Student: The target is an esterase from Chromatiaceae, with this sequence: MAQIIYLHGFASGPKPQSPKVALLRTLGHAVHCLDTQGGYRPEDYQRAAAALHLAHSSPTSSPDPSTGSAPDSPTHSLPDLLVGSSLGGFWARRLGLRLGLPWIGLNPALRPSATLARYGGRLQRFDVDAHFSWRAEDALAYRPLEAETLSGTAPGLILVAEDDDVVDAQETLALAGDCERLVLPRGGHELANTADYADTLARFIERITVAAP

The starting design is a 92-residue minibinder: SGLSPEERAYAERLIAQNIAVFRGIQYVWIRSGGASEEDIEENGRIIDRHERAVARLRDPDATDEERREAIRELEEVKAAAERLLERLEAAQ

This is the structural model for those sequences.
């Protein structure tokens, strides 16, 4: 059993009606869904990740988190695996490489500054009956993160559907670098065809949990 | 006093239909390489009308006439959203 953090995509949330989360649980894993609380800018994901102790390692996270009166138990509880869809896939890969954690991107949006610039104004969430506002400047805030060189060696897997009409599969494959990949001819952006990739996910997760010390 | 069960069920169907159209508009935008500023502003006005109508419909202090007017507004929102979606799809 792996401890998995699932990162939702743009305009979505932690209550996934997604077959993808259901698949991971059916495979026997514990899944905790990250919650950006209706925000999709870099700081919204960074804040949500920090609440789950997935923030960047910094000198302050090690030597003296306990000097204040706040409860500061240095209990870490890093997951075994990060899994993300679309914008969440961007974050799963980024956090995985920076933290040395295995990661999976499901139709990951590896250029969110371009993909998310296609939206604007008042928008409807896909997961709940709620709205949020989005500006081109919010998408452009991803450019510095996209430009960073990520030099980690954590195992990664990307799954892309060639018929994804939200994220261009060929662009994703060109940007992903050296990681394991599964290219599906069908699946759409949602990858609701979980039977087509369930075995690949199971084998990847087994390898990363068996190899762990 | 208050809306009949049938009127409430109708209003909830309109709300769900509008949400589906809003999601459809967003899918067209992502597939088409983005939204024009004009379309963004039109969609924003449509969503703001929807939110105000829903808030009125669910306001415990609203009169029955105000609630029925909110239902009529939801119908107009649906028509406006469907026209926008149809225009965007035709431009594909």

How does it sit?

Tutor: Every structure and binding effect here is predicted by a model, not measured in a laboratory. Two binder helices meet the target mainly between T115 and H131; residues numbered above 100 are always the target's. On helix 1, F22, Q26, W29 and I30 together cover Y119, L123 and Q124. On helix 2, I47 rests against R122, L123 and H131, while D48 and E51 form salt bridges with R122. Each step mutates the reference, meaning the best design so far.

Student: Would I to S at position 47 leave binding unaffected?

Tutor: No, predicted binding drops sharply. No reliable pose remains, probably because small, polar serine cannot replace isoleucine's packing against the target's strands.

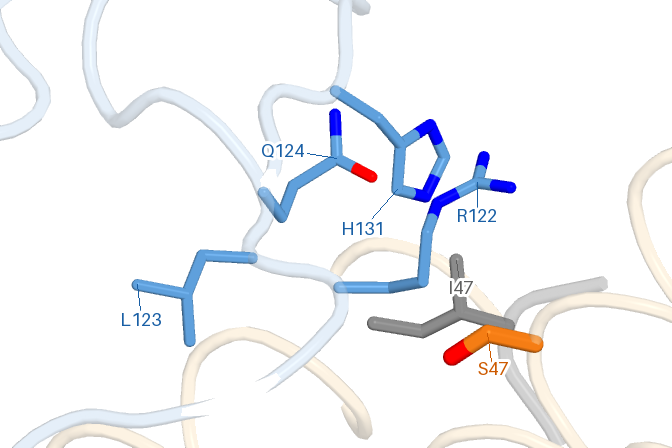
I to S at position 47, with the old side chain gray, the new one orange, and target R122, L123, Q124 and H131 blue. Throughout, dashed lines are the polar contacts of just the one model drawn; only those that persist from model to model count as bonds in the text.

Student: Gain, loss or neutral: L to S at position 3, Q to A at 26, R to E at 31 and G to S at 34?

Tutor: A large predicted loss, with no dependable placement. Alanine cannot make Q26's hydrogen bond to the Q124 backbone, and glutamate at 31 may repel D165, but no mutation is isolated.

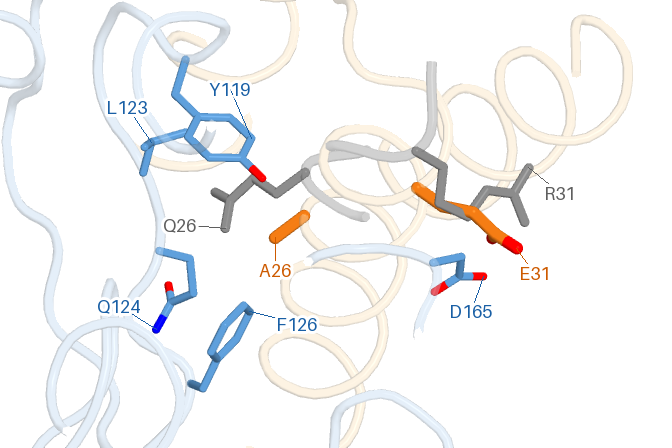
Q to A at 26 and R to E at 31, with target Y119, L123, Q124, F126 and D165.

Student: Does combining Q to A at position 26, I to F at 30, R to E at 31 and K to L at 78 hurt or help?

Tutor: It hurts predicted binding badly, leaving the pose uncertain. Two mutations recur from the previous step, and phenylalanine may crowd I30's site among T115, R118, Y119 and V166.

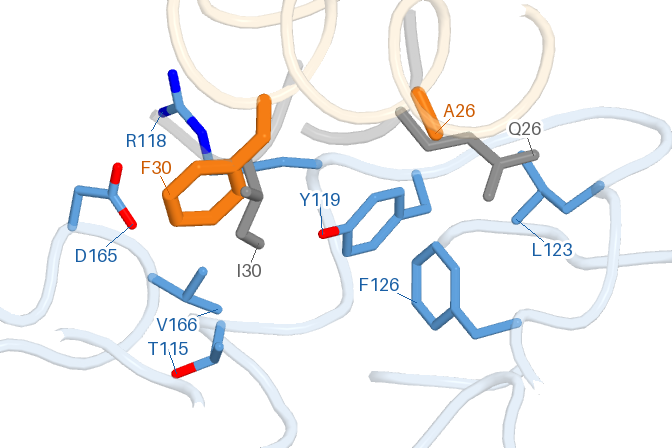
I to F at 30 and Q to A at 26, with target T115, R118, Y119, L123, F126, D165 and V166.

Student: Is I to E at position 47 expected to increase affinity?

Tutor: No; a large decrease is expected, without a trustworthy pose. Despite the positive R122 nearby, this spot seems to need nonpolar bulk.

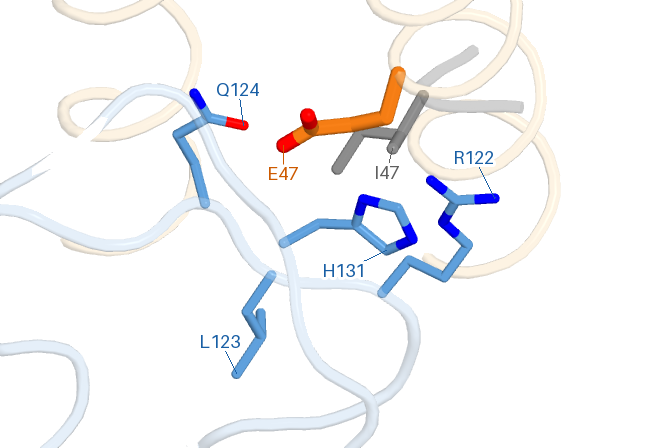
I to E at 47, with target R122, L123, Q124 and H131.

Student: Would E to Y at position 51 leave binding unaffected?

Tutor: No, predicted binding rises, and this becomes the reference. Glutamate's salt bridge to R122 and hydrogen bond to H131 go. Tyrosine lies against D129, A130 and H131 and hydrogen-bonds to Q124 and the A130 backbone, apparently a worthwhile trade.

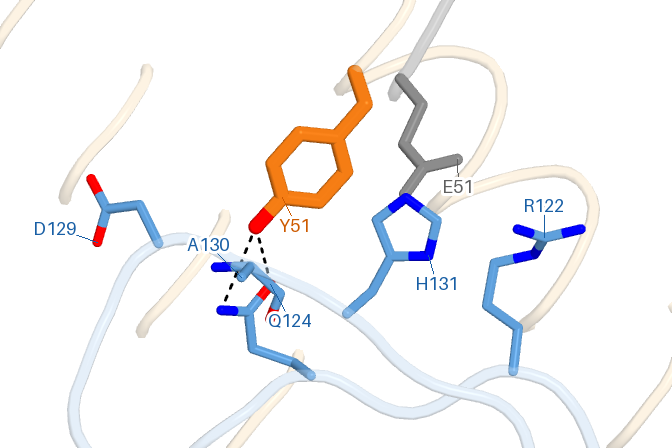
E to Y at 51, with target R122, Q124, D129, A130 and H131.

Student: How would you label I to M at position 47?

Tutor: A predicted gain, carried forward. Methionine keeps R122 and L123 and exchanges H131 for Q124; its flexible, nonpolar chain may fit better. Nearby, Y51 now hydrogen-bonds to D129 instead of the A130 backbone.

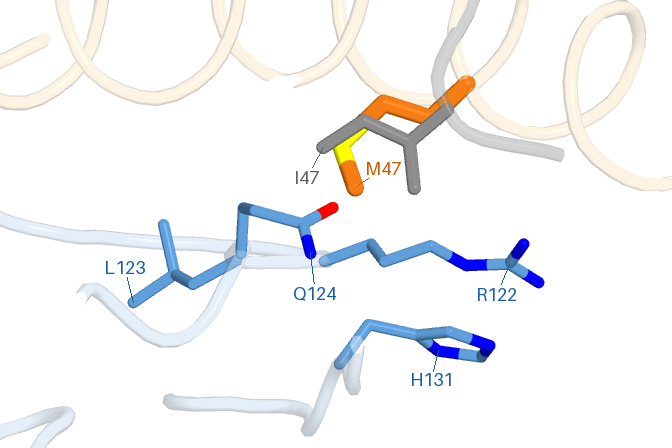
I to M at 47, with target R122, L123, Q124 and H131.

Student: Do F to S at position 22, Q to S at 26, Y to K at 27 and M to Q at 47 hurt or help?

Tutor: They greatly hurt modelled binding, and no convincing pose emerges. F22, Q26 and M47 all press against Q124, so smaller or more polar replacements plausibly undo that cluster.

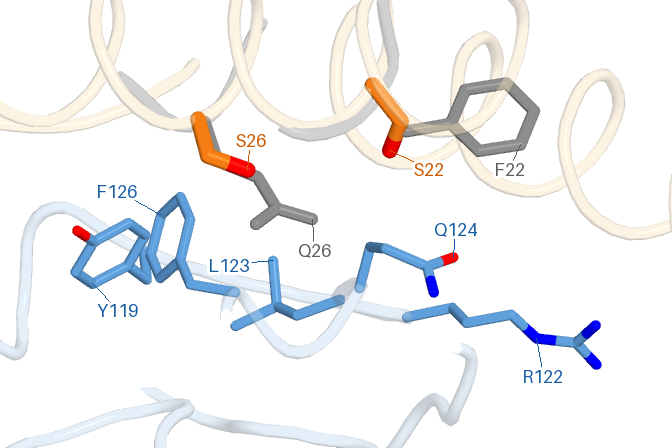
Q to S at 26 and F to S at 22, overlaid on the reference pose, with target Y119, R122, L123, Q124 and F126.

Student: Should I to T at position 19, I to V at 30, A to P at 35 and G to D at 44 increase affinity?

Tutor: Yes, an increase is expected, and all four enter the reference. T19 keeps Q124 but loses D129, and V30 gives up only T115. In the loop, P35 leans on Y119, replacing alanine's backbone hydrogen bond with R118. D44 adds a hydrogen bond to the R122 backbone. Their contributions cannot be separated.

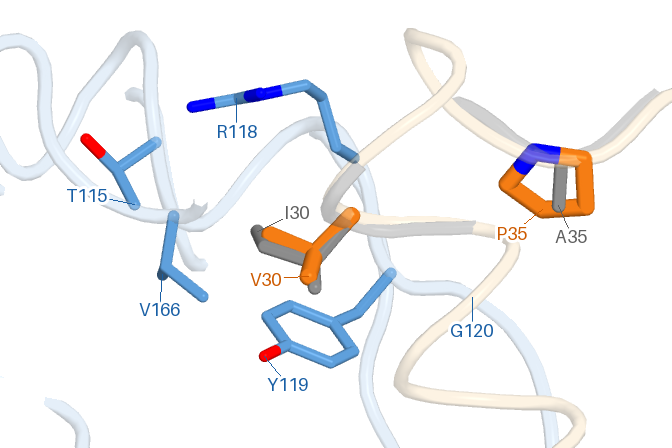
I to V at 30 and A to P at 35, with target T115, R118, Y119, G120 and V166.

Student: Is binding unaffected by I to N at position 15, F to S at 22, W to L at 29 and M to V at 47?

Tutor: No, predicted binding falls steeply, with no settled pose. Shrinking F22, W29 and M47 probably strips packing from L123 and Q124.

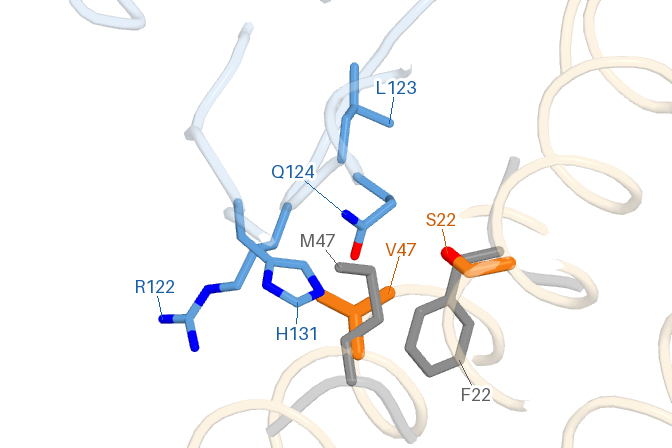
M to V at 47 and F to S at 22, with target R122, L123, Q124 and H131.

Student: Gain, loss or neutral: F to T at position 22, D to T at 44, M to V at 47 and D to Y at 48?

Tutor: A large computed loss, and the binder cannot be placed reliably. D44, M47 and D48 all hold R122 in the reference, so that grip may fail, though losing F22 could also matter.

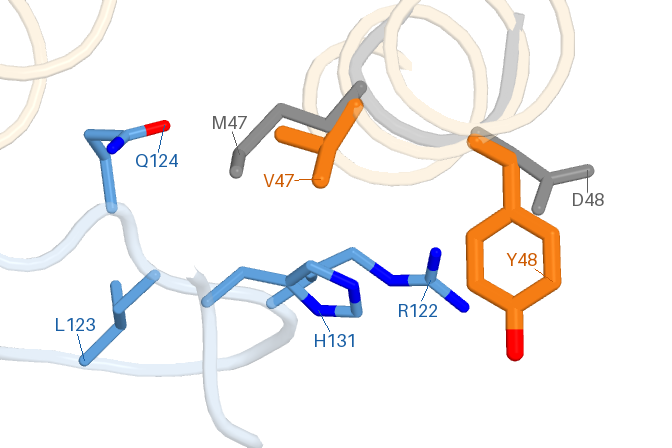
D to Y at 48 and M to V at 47, overlaid on the reference pose, with target R122, L123, Q124 and H131.

Student: Do Y to R at position 27, V to L at 30, D to A at 44 and R to P at 58 hurt or help?

Tutor: They severely hurt predicted binding, leaving no credible pose. Possible causes include removing Y27's hydrogen bond to D165, D44's to R122, or R58's salt bridge with D129. Proline may also disrupt helix 2.

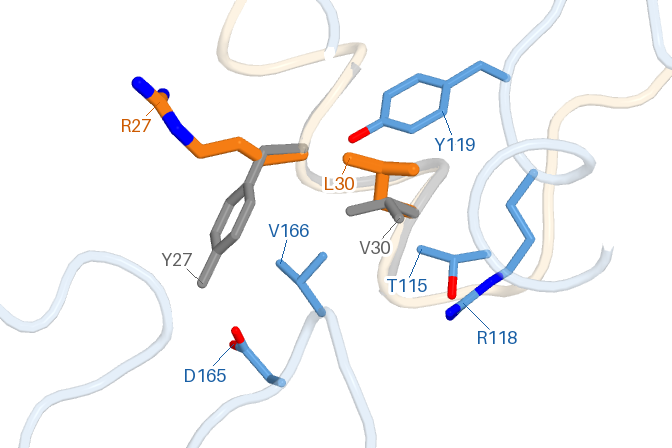
V to L at 30 and Y to R at 27, overlaid on the reference pose, with target T115, R118, Y119, D165 and V166.

Student: Is P to M at position 35 expected to increase affinity?

Tutor: No; a large decrease is expected. Proline's contact with Y119 disappears, and methionine only grazes R118. Contacts alone hardly explain the size; proline may also steady the loop.

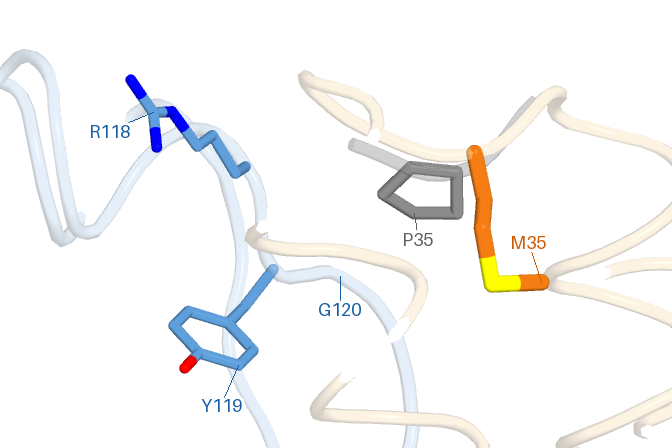
P to M at 35, with target R118, Y119 and G120.

Student: Would E to R at position 86 leave binding unaffected?

Tutor: Yes, essentially unaffected in the prediction, so the reference stays. Neither side chain makes lasting contact with the target from this helix 3 site.

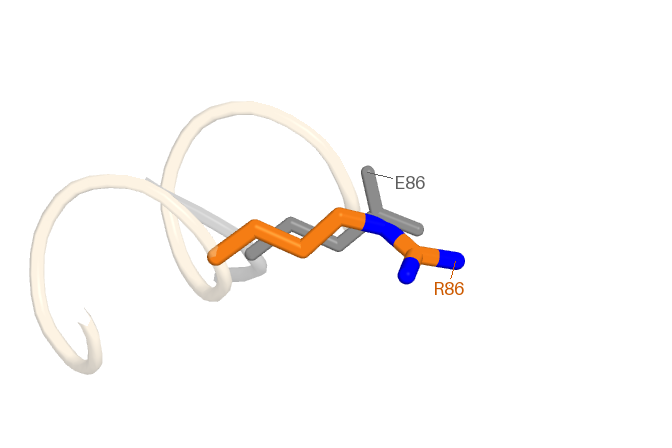
E to R at 86, with no target residue close enough to draw.

Student: How would you label Y to E at position 51?

Tutor: A predicted loss. The salt bridge with R122 returns, but the hydrogen bonds to Q124 and D129 go, again suggesting that tyrosine's reach outweighs charge pairing here.

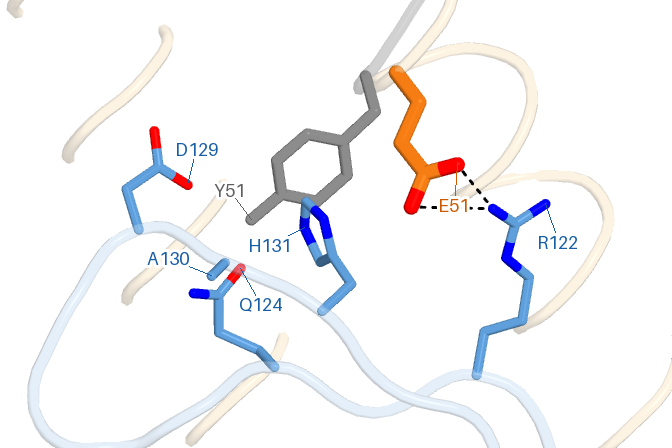
Y to E at 51, with target R122, Q124, D129, A130 and H131.

Student: Do Q to A at position 26, V to R at 30, G to S at 34 and Y to D at 51 hurt or help?

Tutor: They strongly hurt predicted binding. The binder shifts: R30 reaches H189 and pairs with E190, while D51 pairs with R122. However, Q26's and Y51's hydrogen bonds to Q124 vanish, and Y27 leaves D165 and V166. The new salt bridges apparently cannot compensate.

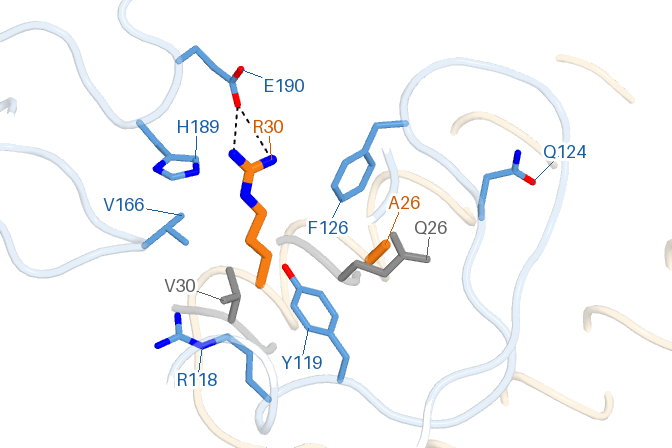
V to R at 30 and Q to A at 26, with target R118, Y119, Q124, F126, V166, H189 and E190.

Student: Which design is best overall?

Tutor: The one carrying T19, V30, P35, D44, M47 and Y51, predicted to bind far better than the start: SGLSPEERAYAERLIAQNTAVFRGIQYVWVRSGGPSEEDIEENDRIMDRHYRAVARLRDPDATDEERREAIRELEEVKAAAERLLERLEAAQ

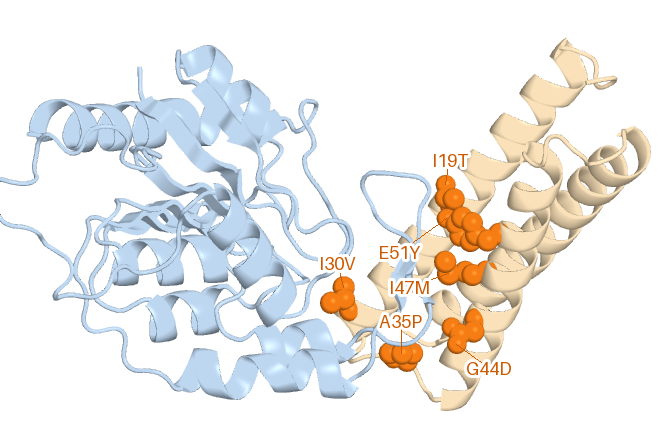
The final complex, with the target pale blue, the binder pale orange, and side chains that differ from the start as orange spheres.

Student: What does this target want from a binder?

Tutor: The predictions favor close packing around its R122, L123 and Q124, edged with hydrogen bonds. Single mutations support a long nonpolar side chain at binder position 47, tyrosine at 51, and proline over methionine at 35. Contacts and combined mutations suggest, less firmly, keeping aromatics at 22, 27 and 29, glutamine at 26, valine or isoleucine at 30, aspartates at 44 and 48 facing R122, and arginines at 31 and 58 facing D165 and D129. The predictions disfavor small or charged residues at 47, shrinking the central side chains, and trading packing for salt bridges.